The surface this binder covers is mostly helical, with a few loop residues at its edges. It combines a patch of glycine, alanine, threonine and phenylalanine with nearby isoleucine, leucine, histidine and arginine side chains. It belongs to an Hpt domain-containing protein, and the binder is a 123-residue nanobody (VHH).

Target sequence: MSGPTSGSIHNRFRKRCRREHDWIDELINRNEPLSSDEEAELILRVHSLAGAGGTFGYPEISERALRTEQVMRETSCTGPESREAVEALLQALEAAAEE

Starting nanobody: QVQLQESGGGLVQAGGSLRLSCTASGRTFSIYAAGWFRQAPGKDREFVAAIMWSDGSSDNAGSVKGRFTISRDNAKNTVYLQMNSLKPEDTAVYYCAALVIIDGSKELYDQYWGQGTQVTVSS

Backbone model:
Amino acid sequence: MSGPTSGSIHNRFRKRCRREHDWIDELINRNEPLSSDEEAELILRVHSLAGAGGTFGYPEISERALRTEQVMRETSCTGPESREAVEALLQALEAAAEE
Amino acid sequence: QVQLQESGGGLVQAGGSLRLSCTASGRTFSIYAAGWFRQAPGKDREFVAAIMWSDGSSDNAGSVKGRFTISRDNAKNTVYLQMNSLKPEDTAVYYCAALVIIDGSKELYDQYWGQGTQVTVSS
């Protein structure tokens, strides 16, 4: 990644990436359907990751979050296109969190 | 909603300095964070610096560390980029971005971008 990697803002954002990664991963992989409240919260958190990623210099997170939000709104939160997009977003979140 | 307007770009000799400004305007809003980015022709947009609105803590990209300083004026809703010791490789369109609070308790923000201001550093 070409953004800053050691500043206090980026340390806070990396911690958020780990937290969001774990929350999304657990939600998507559980054996129960999502409630309407869970779907709404998922979309809002993905939307916020897109903005924060863009602002703090994590373009892969921003791009993958934007795609994920678009697919979830156009189809469903747990359909095959959304699961593919979420998997890509989770990879970017994990990479940022491990730096 | 919120509009961001950059200013302060221009032509400068290598070794010189410029100060960029970006002012946010619109109906009632609160800024969470702001940043500066740049894009040279044919290249991807890259991060330059970011600042937290509440306490002014900031981070810079390694390529500009020690030369560029980001700052903000809360009262004017303005973020600045002081660029010193400019090099030809700093030539780019510089964009500001801001995260505006939707719901601070849930860390929900919207992002806005300015239109950009050209900085050209001649050798």

All structures and outcomes here are predictions from a model, and none has been checked at the bench. Residues are numbered sequentially along each chain, not by an antibody scheme. Each variant changes the working design, meaning the best nanobody so far.

What's the binding verdict on L99Y?

Result: Unfavorable, with weaker binding predicted. Leu99, in the binder's CDR3 loop, rests against target Gly51, Ala52, Thr55 and Phe56. With tyrosine there, the model finds no reliable binding arrangement. The larger ring may not fit so close to the target helix, and leucine stays.

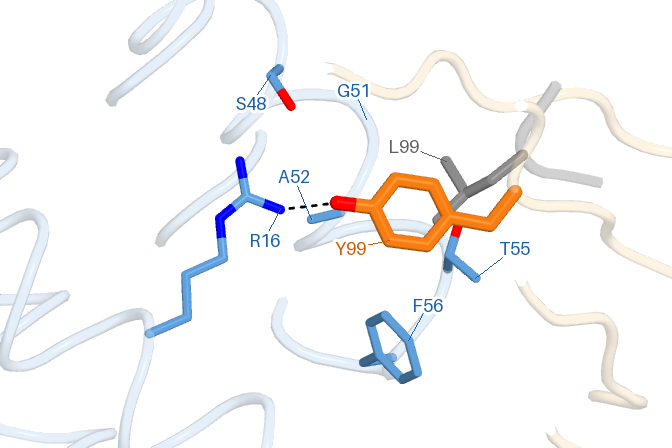
L99Y, with the old side chain in gray, the new one in orange, and target residues including Gly51, Ala52, Thr55 and Phe56 in blue. Each close-up shows one of several predicted models, with close polar atoms joined by dashes; the discussion ignores those that don't recur across predictions.

Is the D59Q variant worse at binding the target than the working design?

Result: Yes, it is predicted to be worse. Binder Asp59, in CDR2, lies against target Gly7, Ile9 and His10, hydrogen-bonding to the backbone of Ser8, Ile9 and His10 and to the His10 side chain. The glutamine variant cannot be placed with confidence. A short, negative side chain probably suits the exposed backbone NH groups at the start of this helix.

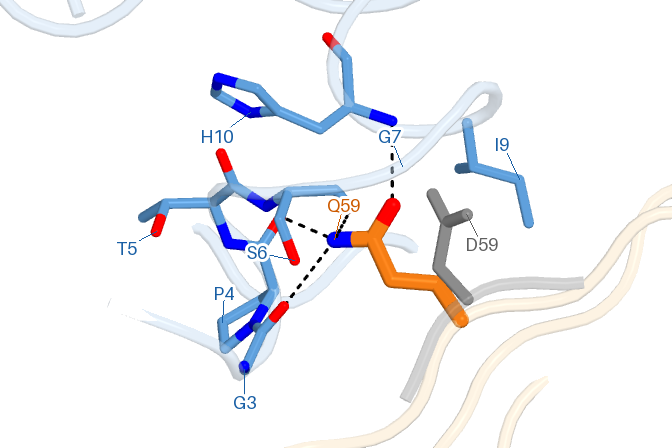
D59Q beside target residues including Gly7, Ile9 and His10.

Does E107D make the binder stick better to the target?

Result: No, predicted binding stays roughly where it was. In CDR3, binder Glu107 forms salt bridges with target Arg16 and Arg19. Aspartate loses these, but still touches Arg16 and keeps the hydrogen bonds from its own backbone to target Arg16 and Ser48. The salt bridges themselves therefore seem dispensable. The working design keeps Glu107.

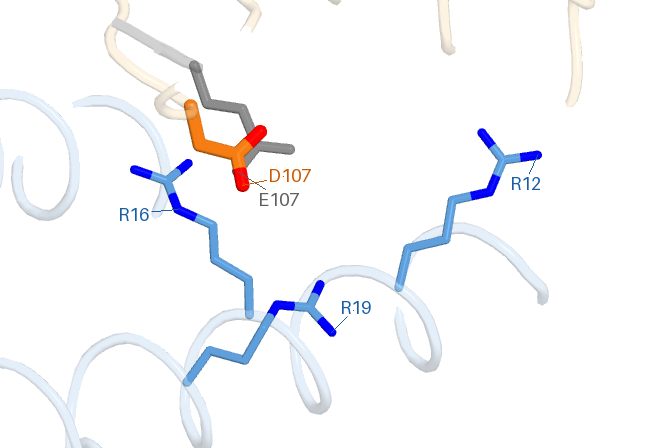
E107D with target Arg12, Arg16 and Arg19.

Would ordering D110Y give me a better binder than I have now?

Result: No, a worse binder is expected. Binder Asp110, in CDR3, hydrogen-bonds to target His47, and with tyrosine no convincing complex emerges. A bulky ring probably cannot reproduce that short polar contact.

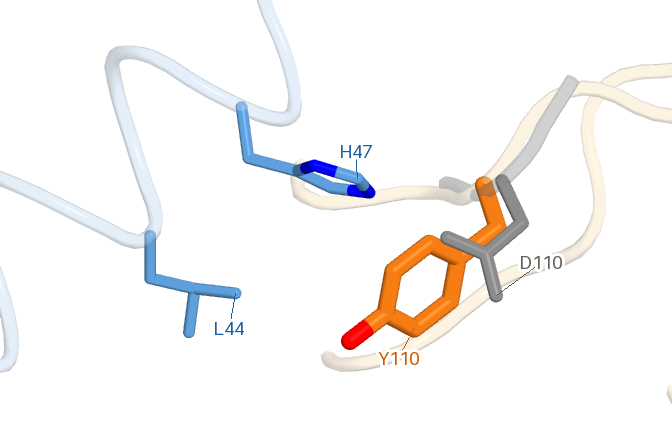
D110Y with target Leu44 and His47.

What's the binding verdict on I51T?

Result: Indifferent, with no real change predicted. Binder Ile51, in CDR2, only grazes target Ile9, and threonine does the same. So marginal a contact seems to gain little from being hydrophobic. The change is not kept.

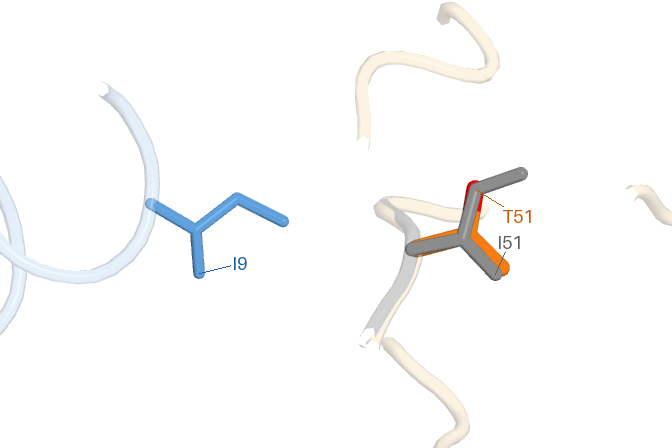
I51T with target Ile9.

Is the Y109A variant worse at binding than the working design?

Result: No, it is predicted to be better, and it becomes the working design. Binder Tyr109, in CDR3, only brushes target Arg16, His47 and Ser48, whereas Ala109 hydrogen-bonds to Ser48 through its own backbone. Removing a large, underused ring may let the loop settle against the helix. The gain comes despite the loss of the salt bridge from binder Glu107 to target Arg16.

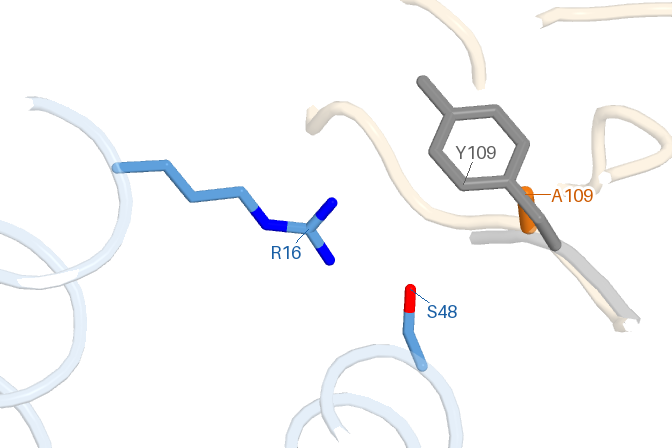
Y109A with target Arg16 and Ser48.

Does K106I help the binder hold on to the target?

Result: No, it makes predicted binding far worse. Binder Lys106, in CDR3, forms a salt bridge with target Glu41, and the isoleucine variant has no dependable docking position. Losing the charge could matter, as could putting a branched, hydrophobic residue into this part of the loop.

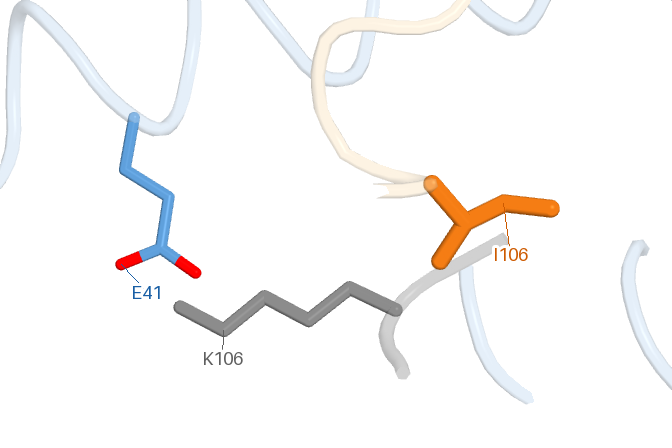
K106I laid onto the earlier design's pose, with target Glu41.

Would ordering Q111Y give me a better binder?

Result: No, a much worse one is expected. Binder Gln111, in CDR3, sits against target Gly51 and hydrogen-bonds to its backbone and to Thr55. With tyrosine, the model cannot settle on a complex. Glycine leaves the helix backbone exposed, which plausibly suits a slim amide better than a rigid ring.

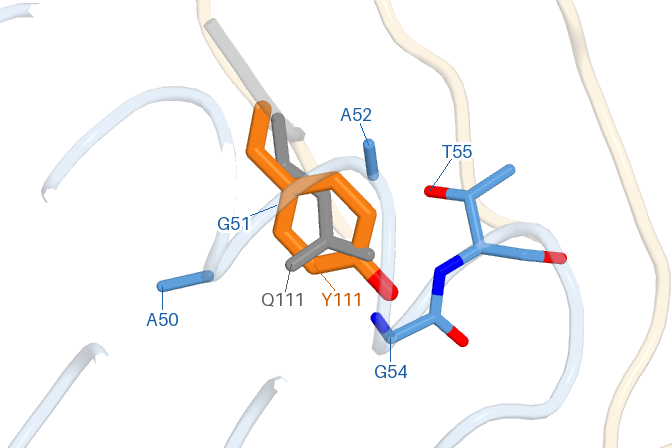
Q111Y laid onto the earlier design's pose, with target residues including Gly51, Gly54 and Thr55.

What's the binding verdict on E107Q?

Result: Unfavorable, with weaker binding predicted. In the working design, binder Glu107 touches target Arg16, bonds to it through the loop backbone and pairs with target Arg19. Glutamine holds no lasting contact, although binder Asp59 gains a hydrogen bond to target His10. Since aspartate is tolerated in the starting design without salt bridges, negative charge near these arginines may matter more than any particular pairing.

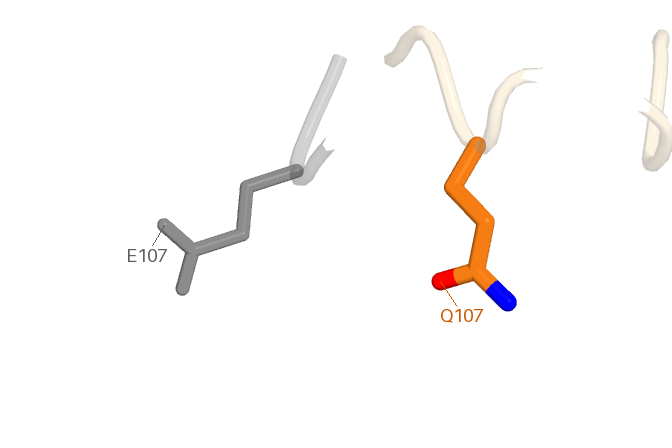
E107Q, with the old binder laid onto the new pose and no target residue close enough to draw.

Is the D55V variant worse at binding than the working design?

Result: Yes, it is predicted to be far worse. Binder Asp55, in CDR2, makes a salt bridge with target Arg12, and valine leaves the nanobody without a credible placement. Valine cannot pair with arginine, and its branched shape may also disturb the turn of the loop. This variant does not separate the two effects.

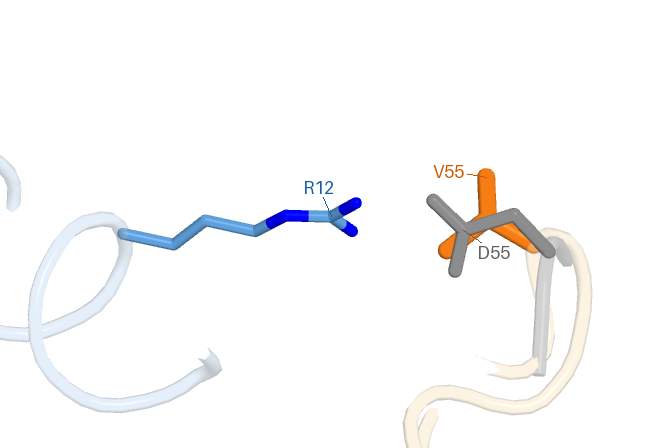
D55V laid onto the earlier design's pose, with target Arg12.

Does I51L make the binder stick better?

Result: No, modelled binding stays about level. Like isoleucine and threonine at this CDR2 position, leucine makes only glancing contact with target Ile9. The position appears tolerant of modest changes, and the binder keeps Ile51.

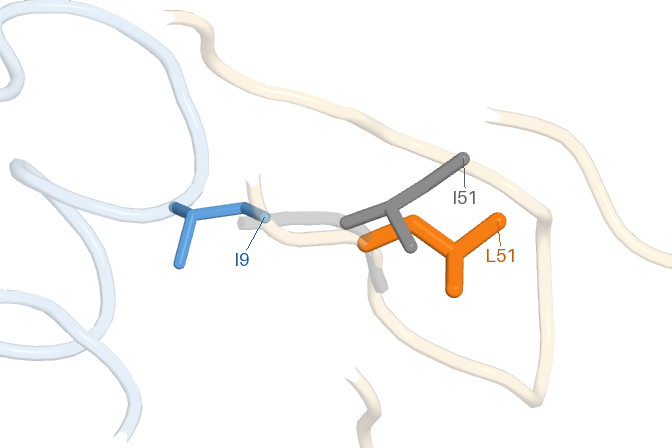
I51L with target Ile9.

Would ordering L99I improve on the binder I have now?

Result: No, a far worse binder is predicted. The fit of binder Leu99 against target Gly51, Ala52, Thr55 and Phe56 gives way to an uncertain complex. Isoleucine matches leucine in size and greasiness but branches closer to the backbone, so shape is the likely issue.

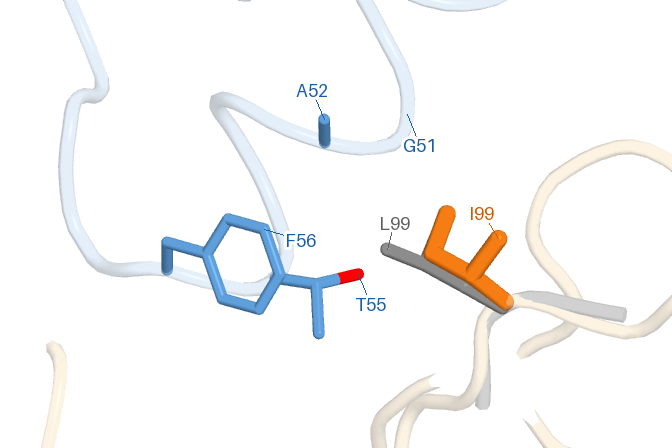
L99I laid onto the earlier design's pose, with target Gly51, Ala52, Thr55 and Phe56.

What's the binding verdict on Y32I?

Result: Favorable, with stronger binding predicted, and the change joins Y109A in the working design. Binder Tyr32, in CDR1, leans on target Phe56, while isoleucine has no persistent target contact. Elsewhere, binder Phe37 gains contact with target Gly57, and binder Asp59 gains a hydrogen bond to target His10. Binder Asp55 loses its salt bridge to target Arg12, and binder Leu99 loses touch with target Ala52 and Phe56. The nanobody may be seated a little differently, but these contacts do not clearly explain the gain.

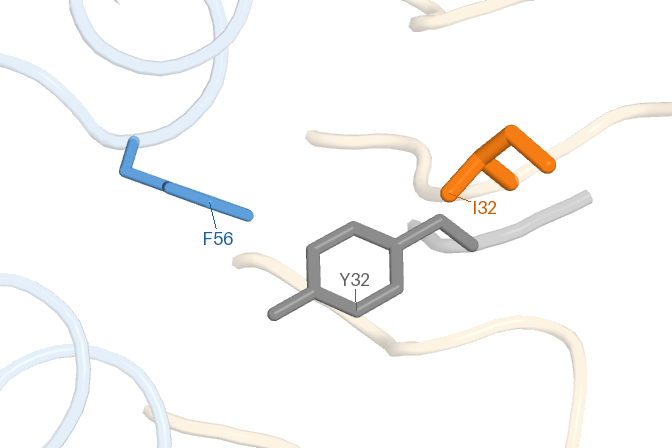
Y32I with target Phe56.

Is the L99Y variant of this new working design worse at binding?

Result: Yes, it is predicted to be far worse. Binder Leu99 now rests only on target Gly51 and Thr55, yet tyrosine again yields no trustworthy complex. The reduced contact apparently does not mean there is room for a ring.

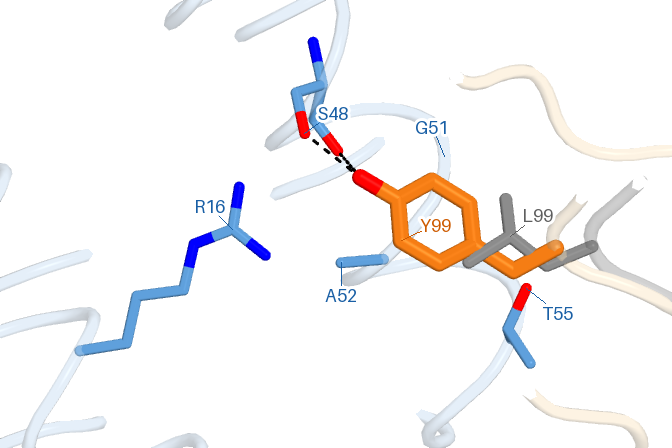
L99Y with target Arg16, Ser48, Gly51, Ala52 and Thr55.

Does Q111Y make the binder stick better with Y32I in place?

Result: No, it makes computed binding much worse. Binder Gln111 now lies against target Gly54 and hydrogen-bonds to its backbone, and the tyrosine variant again cannot be positioned reliably. Glutamine's partner has shifted, but the preference for a slender polar group beside the helix backbone seems to hold.

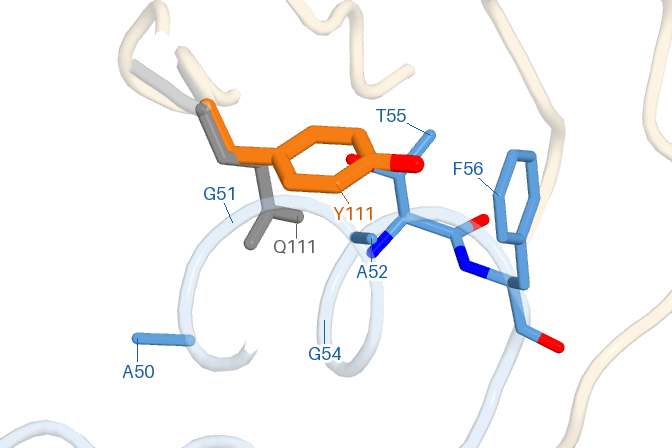
Q111Y laid onto the earlier design's pose, with target residues including Gly51, Gly54, Thr55 and Phe56.

Would ordering K106I on top of Y32I give me a better binder?

Result: No, a far worse one is expected. Binder Lys106 no longer has a stable target contact, yet isoleucine still leaves the complex unresolved. The contacts do not explain this, and the earlier salt bridge to target Glu41 cannot account for both results. An effect on the shape of CDR3 would fit both.

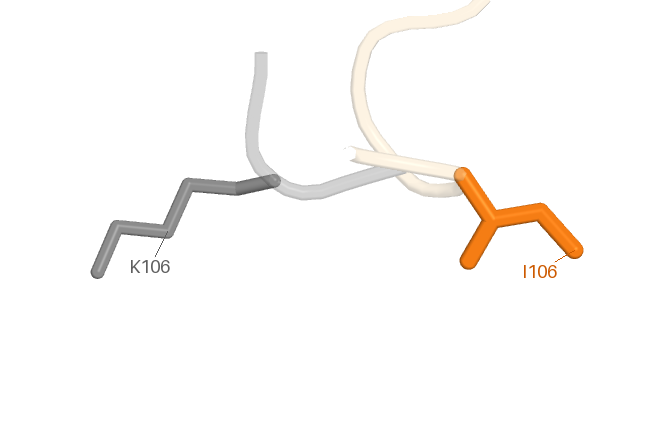
K106I laid onto the earlier design's pose, with no target residue close enough to draw.

What's the binding verdict on S57G?

Result: Strongly unfavorable, with much weaker binding predicted. Binder Ser57, in CDR2, only skims target Ile9 and Arg12, but with glycine no well-defined complex appears. Such light contact does not explain the loss. Glycine may loosen the stretch that positions binder Asp59.

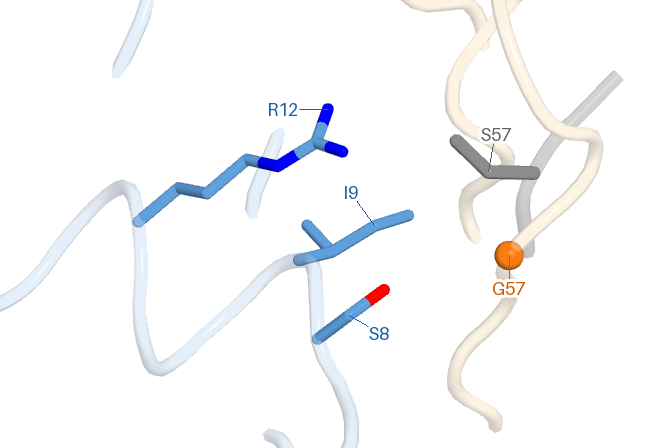
S57G with target Ser8, Ile9 and Arg12.

Is the L99V variant worse at binding than the working design?

Result: Yes, it is predicted to be far worse. Binder Leu99 reaches target Gly51 and Thr55, whereas the valine variant finds no secure fit. Valine is shorter and, like isoleucine, branches near the backbone. Together with the tyrosine results, this suggests that the site favors leucine's particular reach and shape.

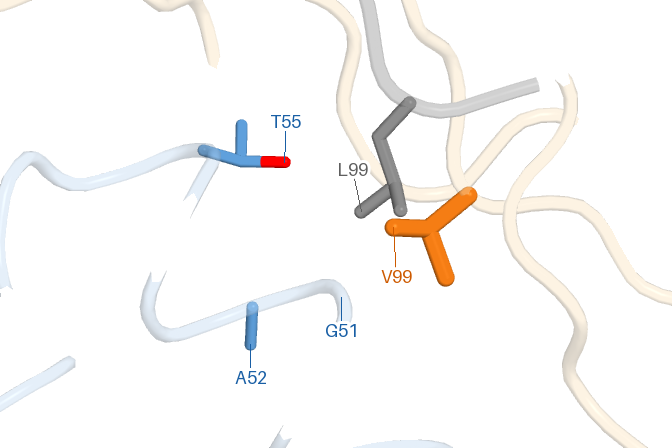
L99V with target Gly51, Ala52 and Thr55.

The best design overall is Y32I/Y109A. It is predicted to bind far better than the starting nanobody, and its interface is modelled with moderate confidence.

Final nanobody: QVQLQESGGGLVQAGGSLRLSCTASGRTFSIIAAGWFRQAPGKDREFVAAIMWSDGSSDNAGSVKGRFTISRDNAKNTVYLQMNSLKPEDTAVYYCAALVIIDGSKELADQYWGQGTQVTVSS

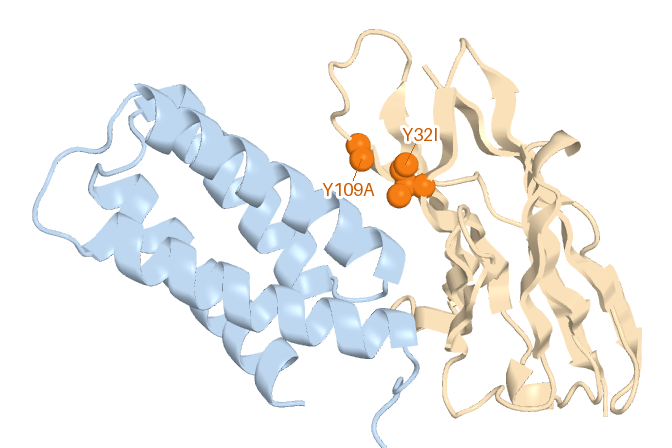
The whole final complex, with the target in pale blue, the binder in pale orange and the side chains changed by Y32I/Y109A as orange spheres.

For this target, the predictions favor a hydrophobic center with closely fitted polar contacts around it. Binder Ala33, Met52 and framework Phe47 gather around target Phe56, while framework Phe37 meets target Thr55 and Gly57 and binder Leu108 covers target Leu44. No variant probes those positions. At binder position 99, against target Gly51 and Thr55, leucine is preferred to tyrosine, isoleucine and valine.

The favored polar side chains are binder Asp59 at the start of the target helix bearing Ser8 to His10, binder Asp110 beside target His47, and binder Gln111 against the backbone near target Gly54. An acidic residue is preferred at binder position 107, while position 51 tolerates threonine or leucine. At binder positions 32 and 109, isoleucine and alanine respectively are favored over tyrosine.

The predictions argue against placing tyrosine at binder positions 99, 110 or 111, replacing binder Asp55 or Lys106 with branched hydrophobic residues, or trimming binder Ser57 to glycine. Those last three residues are worth keeping even though they make little direct contact in the final complex, possibly because they help hold the binding loops in shape.